Side-chain swaps in a minibinder against an archaeal molybdopterin oxidoreductase

An arginine on a loop marks the binding site on this molybdopterin oxidoreductase from unclassified Candidatus Altiarchaeales. The site also takes in a threonine-rich strand, a leucine and proline patch, and a helix bearing two methionines. All structures here are models, and calculation rather than experiment decides whether a swap strengthens binding, weakens it or leaves it alone.

Target sequence: MADSIKKLVCIICPNSCELTVYLDEGEITKVKGNLCPKGVDYVREELYSPMRTVTSTVELKGGVLPLASVKTSKPIPKEKIMDVMDLLADVMVWAPVEVGQLIVENAGESGANIISTKKINKKRKH

Starting binder, 77 residues: DHMGMTPEQFAKSIKSKENRKVFKDFVKKYEKIKDKGEEAIEALMIEAADNMLEAVLKEGSPKEAHMIMKYIYYHFN

Predicted starting complex, target first:
């Protein structure tokens, strides 16, 4: 059964439907007040802010590998992912790299840091 | 613009054989698990990033590896 009720105004069309949303443990169980199916879709997008942990690579100099594996320190809004990926394209770090090493603070205004996921040793000169 | 390409078109644009193999393998696996939830998809994206590290060890391109990860998150997220 619903444990909370929220009110929203749908902005999909000029009709401005007043929506009543029933939630149970953060899940939408019922939407009332919509005149078309798009009102339900609007509610899902508005109330469910998808969050993702992002894993990628950055350039590494002086290491046994030419790149380092990194991730966001916590899930970030899906809308911020491309900004973070674009930022990482220009990031360069020097070996060695330790697990959990901070690479970028508050990457792309996402609220998350970029941290290393693997230890990468320095390349030895012979 | 690579982000507007289909996965097939994008695969053809990848120059490194090792990087292309990682991308094609990701697409194959994605088709099998895409209906199993966000956690399964996220695990697959992590696997793809790890596979790029291995591809670079063989003869992969680091520049292409990043571009491929960006495409994956844009198209399959």

From the binder's third helix, Glu38 pairs with that arginine, Arg52, while Leu53, Val56 and Leu57 cover the target's Leu65, Pro66 and Leu67. From the fourth, His66, Lys70, Tyr73 and Tyr74 meet the target helix carrying Met82 and Met85. Each trial alters the incumbent, the best design so far, and swapped residues are always the binder's.

Trial 1. E42N changes a glutamate that grazes target Thr53, and N77W replaces the terminal asparagine, which hydrogen-bonds to target Arg52. The pair is predicted to be advantageous and is carried forward. Asn42 remains peripheral, while Trp77 loses that bond but still lies against Arg52 and keeps a backbone hydrogen bond to target Lys78. An indole may suit the flat arginine group, though either swap could be responsible.

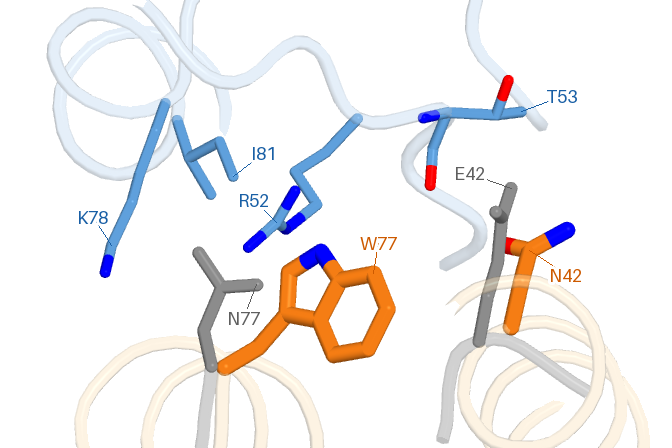
N77W and E42N beside target Arg52, Thr53 and Lys78, with old side chains gray, new ones orange and target residues blue. In every panel, a dashed line is a polar contact in that particular model; only those that persist from model to model count as bonds in the text.

Trial 2. E38Y replaces the salt-bridge partner of target Arg52, and N42S shortens the asparagine near target Thr53. The calculation strongly disfavors the combination. Tyr38 rests on target Ile11, Ser42 has no lasting contact, and binder Leu53 and Pro62 each lose a partner. Such distant losses suggest that the binder shifts, perhaps to accommodate the ring.

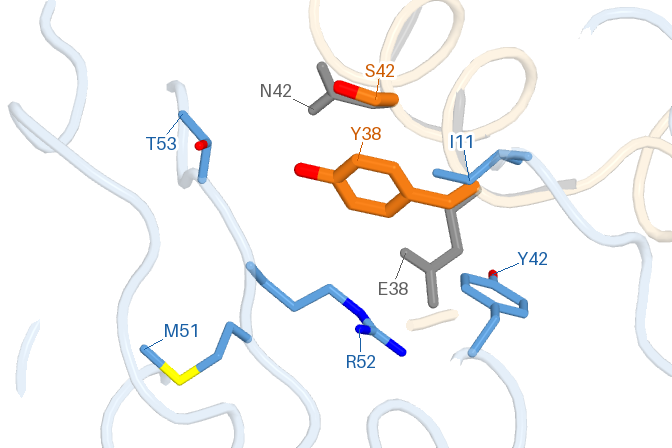
E38Y and N42S near target Ile11, Arg52 and Thr53, with the old binder laid onto the new pose.

Trial 3. N42Y enlarges the residue skimming target Thr53, while W77D removes the indole from target Arg52. Together they are expected to hurt. Yet Tyr42 leans on Arg52 and hydrogen-bonds to the Thr53 backbone, and Asp77 forms salt bridges with target Arg52 and Lys78. These attractive-looking contacts do not explain the result.

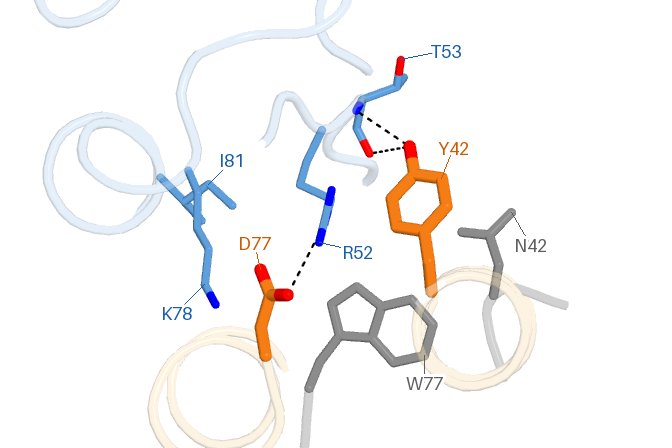
W77D and N42Y with target Arg52, Thr53, Lys78 and Ile81.

Trial 4. L53Y changes the leucine seated on target Leu65, Leu67 and Ser69, and W77Y changes the ring against target Arg52. This is predicted to be severely damaging. Tyr53 additionally reaches the target's Ala68, Lys118 and Ile120, and Tyr77 its Ile81. The leucine's seat may be too tight for a phenol, although the two effects cannot be separated.

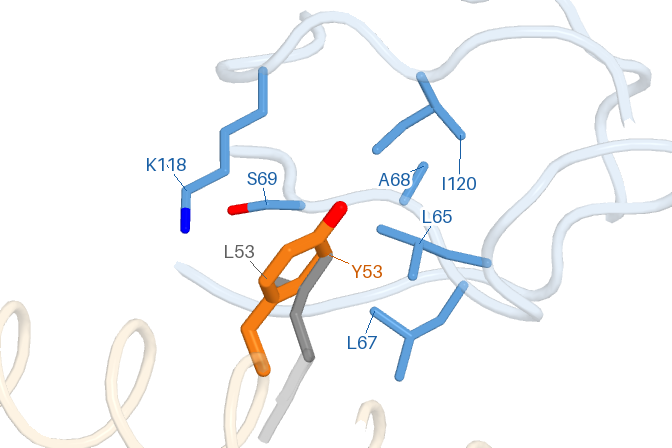
L53Y among target Leu65, Leu67, Ser69, Lys118 and Ile120.

Trial 5. V56I extends a valine touching target Pro66 and Leu67. Y73F takes the hydroxyl from a tyrosine that contacts target Val54 and Ile81 and hydrogen-bonds to the Thr55 backbone. The variant is heavily disfavored by the calculation. Both new residues keep their nonpolar partners, but Phe73 cannot make the hydrogen bond. Covering a backbone group without satisfying it is a likely cost, and the extra methyl at 56 may add to it.

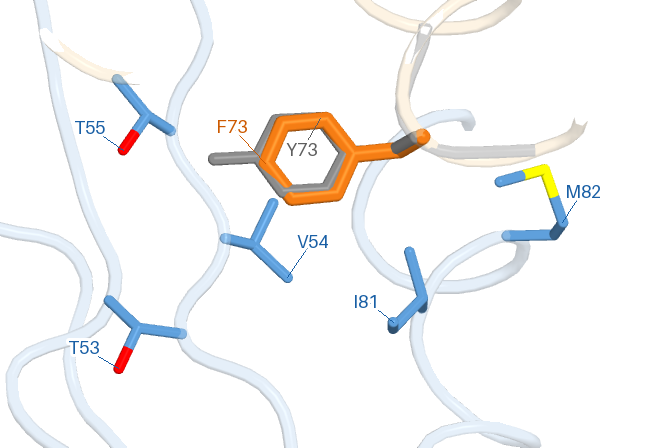
Y73F near target Val54, Thr55 and Ile81, with the old binder superposed on the new pose.

Trial 6. V56W greatly enlarges the valine on target Pro66 and Leu67, and M69V shortens a methionine lying against target Ser56. The pair is predicted to be deleterious. Trp56 finds no new partners, Val69 adds target Met85, and binder Pro62 trades Pro66 for target Glu59. Binder Trp77 also loses its bond to target Lys78, so the altered sizes probably disturb how the helices sit.

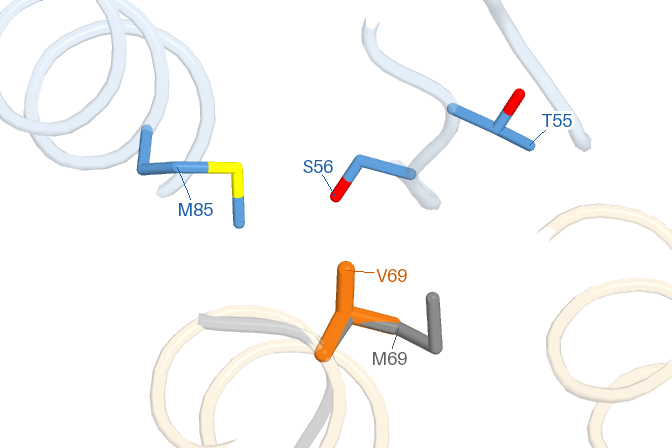
M69V beside target Thr55, Ser56 and Met85.

Trial 7. N42Y now comes alone, replacing the asparagine that brushes target Thr53. It is expected to hurt badly. Tyr42 presses on target Thr53 and Thr55, while binder Pro62 leaves target Pro66, as though the ring wedges against the strand and displaces the binder. Since trial 3 fares less poorly, W77D may have softened the damage there.

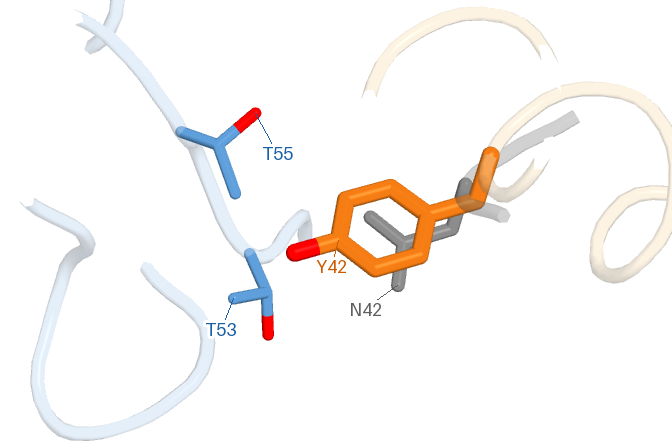
N42Y with target Thr53 and Thr55.

Trial 8. P62A removes the proline resting on target Pro66 and Leu67, and A65R lengthens an alanine just within reach of target Thr57 and Leu67. The calculation disfavors them. Arg65 lies against both its neighbors and hydrogen-bonds to Thr57, but Ala62 keeps only a faint contact with Leu67. The new bond apparently fails to repay the lost proline packing or the cost of accommodating arginine.

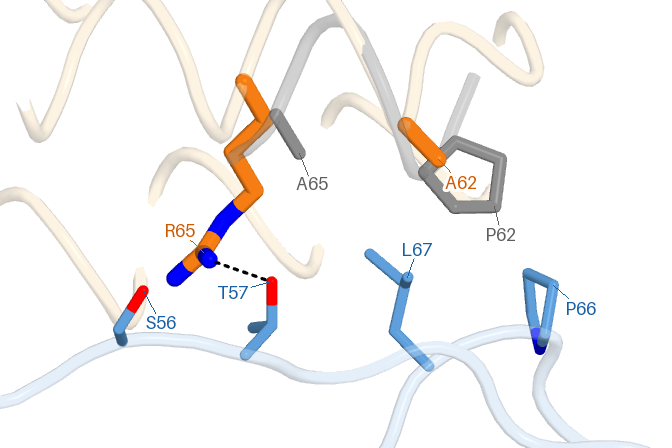
A65R and P62A near target Thr57, Pro66 and Leu67.

Trial 9. E38N neutralizes the glutamate paired with target Arg52, and L57A trims the leucine on target Leu65. The pair is predicted to be beneficial, giving a new incumbent. Asn38 hydrogen-bonds to target Glu46, Ala57 meets target Pro66, and binder Pro62 moves from Pro66 to target Glu59. Smaller side chains may let the helix settle more comfortably. Whichever swap matters, the salt bridge appears dispensable.

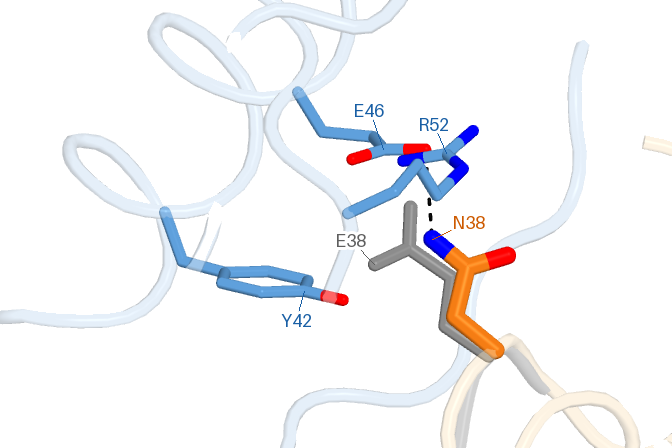
E38N with target Tyr42, Glu46 and Arg52, the old binder overlaid on the new pose.

Trial 10. P62L replaces the proline now touching target Glu59 and Leu67. The swap is predicted to be damaging. Leu62 keeps both partners, but binder Leu53 loses target Leu65, and binder His66 stops packing against target Met85 and Leu88. Proline often suits the beginning of a helix, and here it probably helps position the surrounding residues.

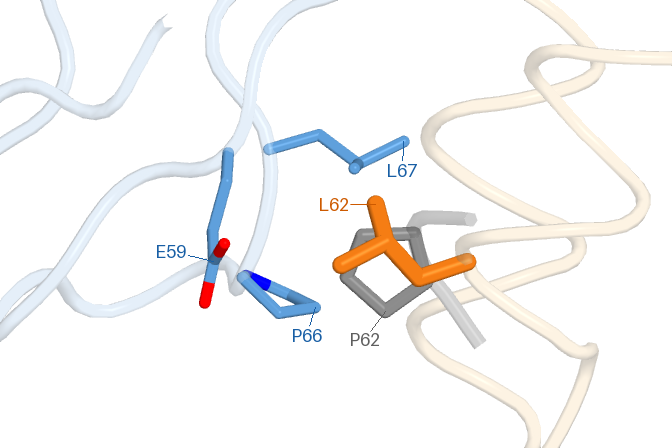
P62L beside target Glu59, Pro66 and Leu67.

Trial 11. A57I enlarges the alanine on target Pro66. K70I replaces a lysine that runs across target Met82 and Met85 to a salt bridge with Asp86. A large penalty is predicted. Ile57 adds target Leu65, but Ile70 retains only Met85. Lysine seems well matched here, offering a hydrocarbon stem to the methionines and a charge to the aspartate, though bulk at 57 may share the blame.

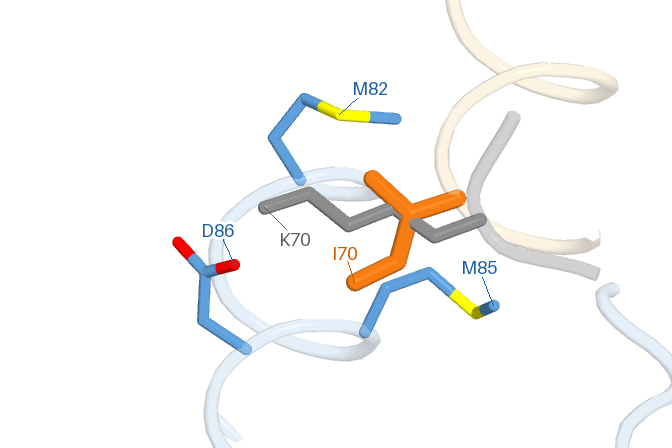
K70I with target Met82, Met85 and Asp86.

Trial 12. K36R alters a loop lysine that hardly reaches target Val9, and L53R replaces the leucine on target Leu65, Leu67 and Ser69. The combination is expected to hurt. Arg36 stays marginal. Arg53 keeps both leucine contacts and hydrogen-bonds to Ser69, but brings its charge close to target Lys118, making repulsion a plausible cause.

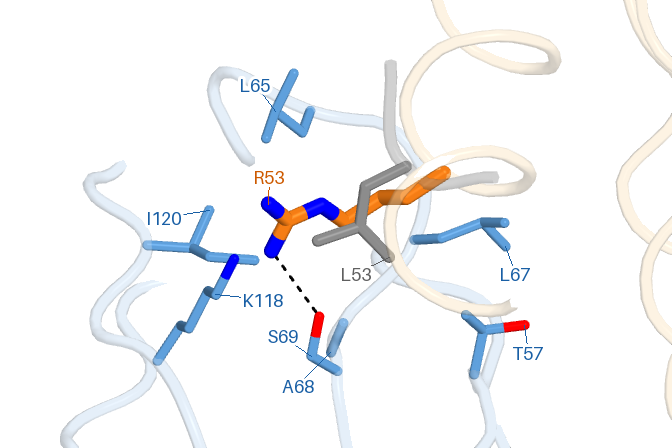
L53R among target Leu65, Leu67, Ser69 and Lys118.

Trial 13. E54V puts a nonpolar residue in place of a glutamate that grazes target Leu65. It is predicted to be neutral, and the incumbent stays. Val54 makes no persistent target contact, so its hydrophobic surface presumably has nothing to bury against.

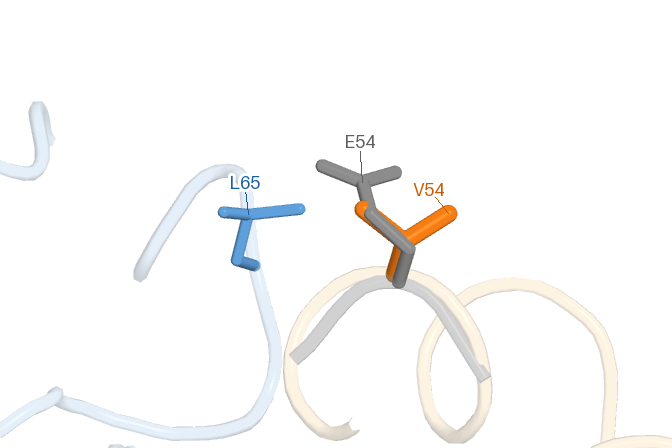
E54V near target Leu65.

Trial 14. E54K reverses the charge of that same glutamate at the edge of target Leu65. The swap is predicted to be tolerated, without gain, and is not kept. Lys54 also fails to engage the target. With acidic, basic and nonpolar residues faring alike, this position seems to matter little.

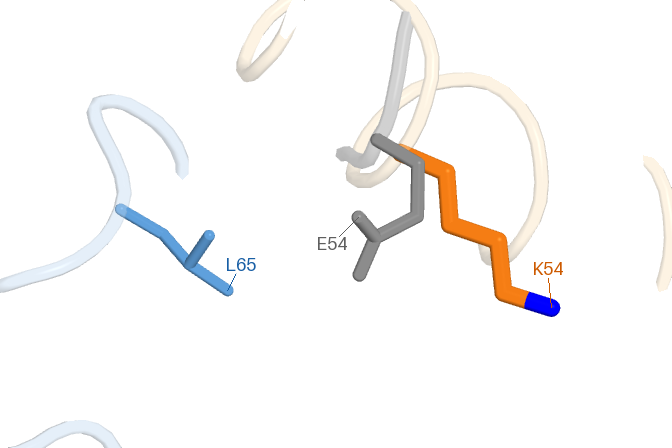
E54K near target Leu65.

Trial 15. N38K replaces the asparagine bonded to target Glu46. H66L replaces a histidine that nestles among target Met85, Leu88 and Ala89 and hydrogen-bonds to the backbones of Met85 and Ala89. The calculation disfavors the pair. Lys38 gains a salt bridge with Glu46 but approaches the target's positive Arg52, while Leu66 loses both hydrogen bonds and the Met85 contact. Either the repulsion or the lost anchoring could account for this.

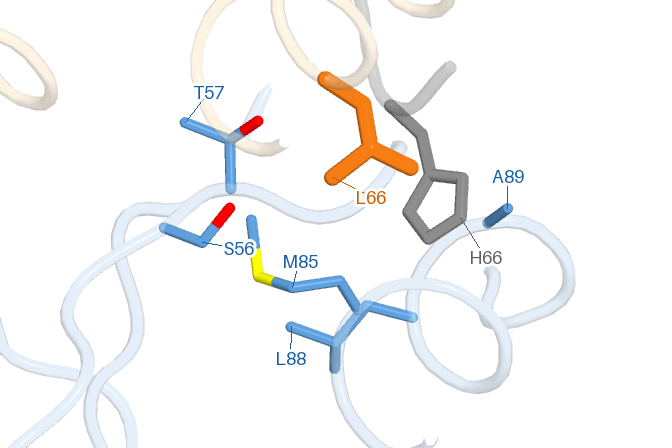
H66L beside target Met85, Leu88 and Ala89.

Trial 16. N42Q adds a methylene to the asparagine just touching target Thr53. It is expected to neither help nor hurt, so Asn42 remains. Gln42 hydrogen-bonds to the Thr53 backbone and to target Thr55. These bonds may merely replace ones to water, while restraining a more flexible side chain.

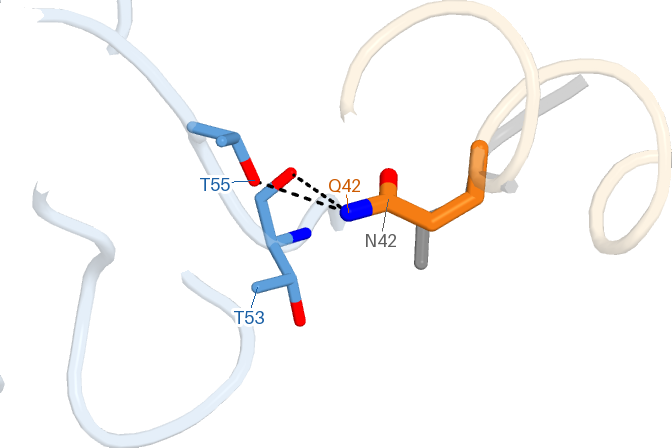
N42Q with target Thr53 and Thr55.

Trial 17. Y73Q puts an amide in place of the phenol that contacts target Val54 and Ile81 and bonds to the Thr55 backbone. The calculation favors it, and it joins the incumbent. Gln73 preserves all three interactions and adds target Met85. The third helix adjusts too: binder Met45 gains target Thr55 and binder Asp50 bonds to target Ser69, while binder Asn38 and Ala49 lose contacts. Read alongside trial 5, this suggests that the hydrogen bond matters more than the ring.

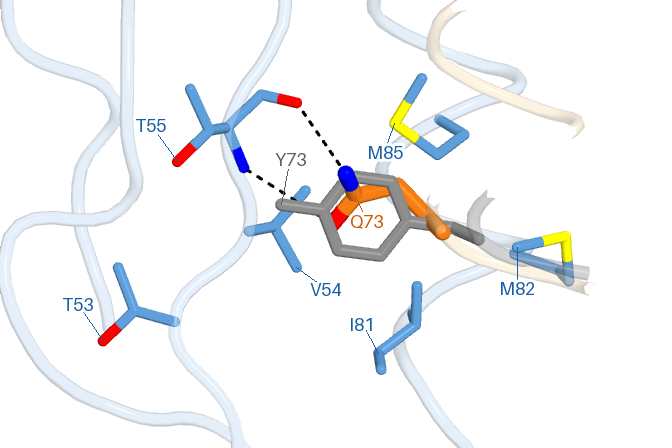
Y73Q among target Val54, Thr55, Ile81 and Met85.

Trial 18. N19L changes a second-helix asparagine with no regular target contact, and N42D places a charge on the residue skimming target Thr53. The pair is predicted to be neutral and is not retained. Leu19 stays unengaged and Asp42 remains marginal, which probably explains the indifference.

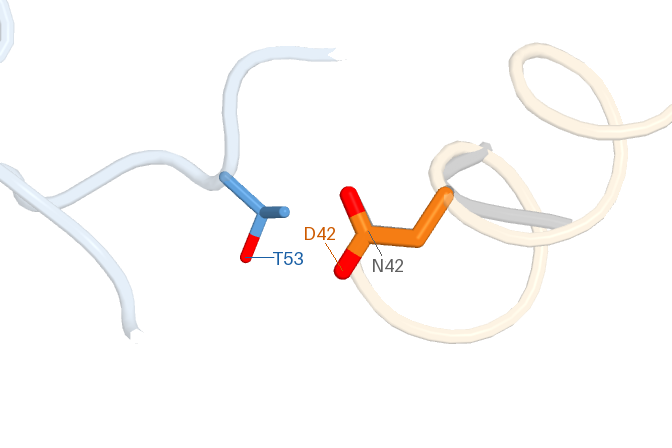
N42D beside target Thr53.

The best design overall comes from trial 17 and carries E38N, E42N, L57A, Y73Q and N77W. It is strongly favored over the start by the calculation, and its interface is confidently predicted.

Final binder: DHMGMTPEQFAKSIKSKENRKVFKDFVKKYEKIKDKGNEAINALMIEAADNMLEAVAKEGSPKEAHMIMKYIQYHFW

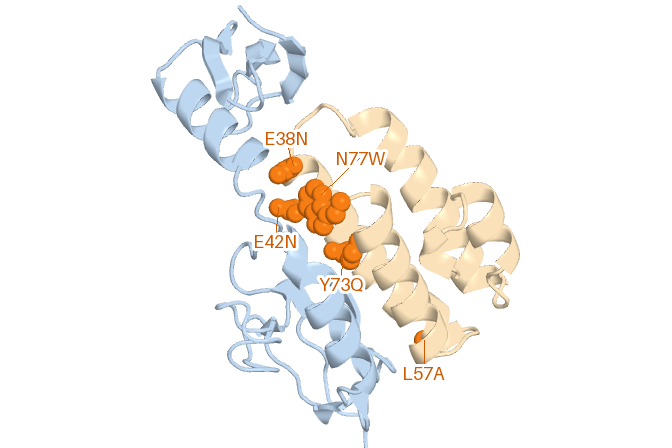
The whole final complex, with the target pale blue, the binder pale orange and side chains that differ from the start as orange spheres.

The predictions favor a binder whose fourth helix combines packing with well-placed polar groups. The clearest case is position 73, where glutamine reaches the target's Thr55 backbone and outperforms tyrosine. Histidine at 66 bonds to the backbone of the target helix, and lysine at 70 spans its methionines to reach Asp86, although their replacements were tested only in pairs. Around the target's Leu65, Pro66 and Leu67, the favored set is compact and nonpolar: binder Leu53, Val56, Ala57 and Pro62. Binder Met69 covers the target strand and Tyr74 its Met82. Beside target Arg52, the best design has a small neutral residue at 38 and tryptophan at 77, neither individually established as an improvement.

The predictions argue against tyrosine at 42 and leucine at 62 and, less certainly, against large rings at 38, 53 or 56, positive charge near target Arg52 or Lys118, and purely nonpolar side chains at 66, 70 or 73. Position 54 accepts varied chemistry, and 42 accepts modest polar residues. Extra contacts alone are a poor guide to predicted binding on this surface, where a side chain seems to do best when it fits without unsettling the rest of the interface.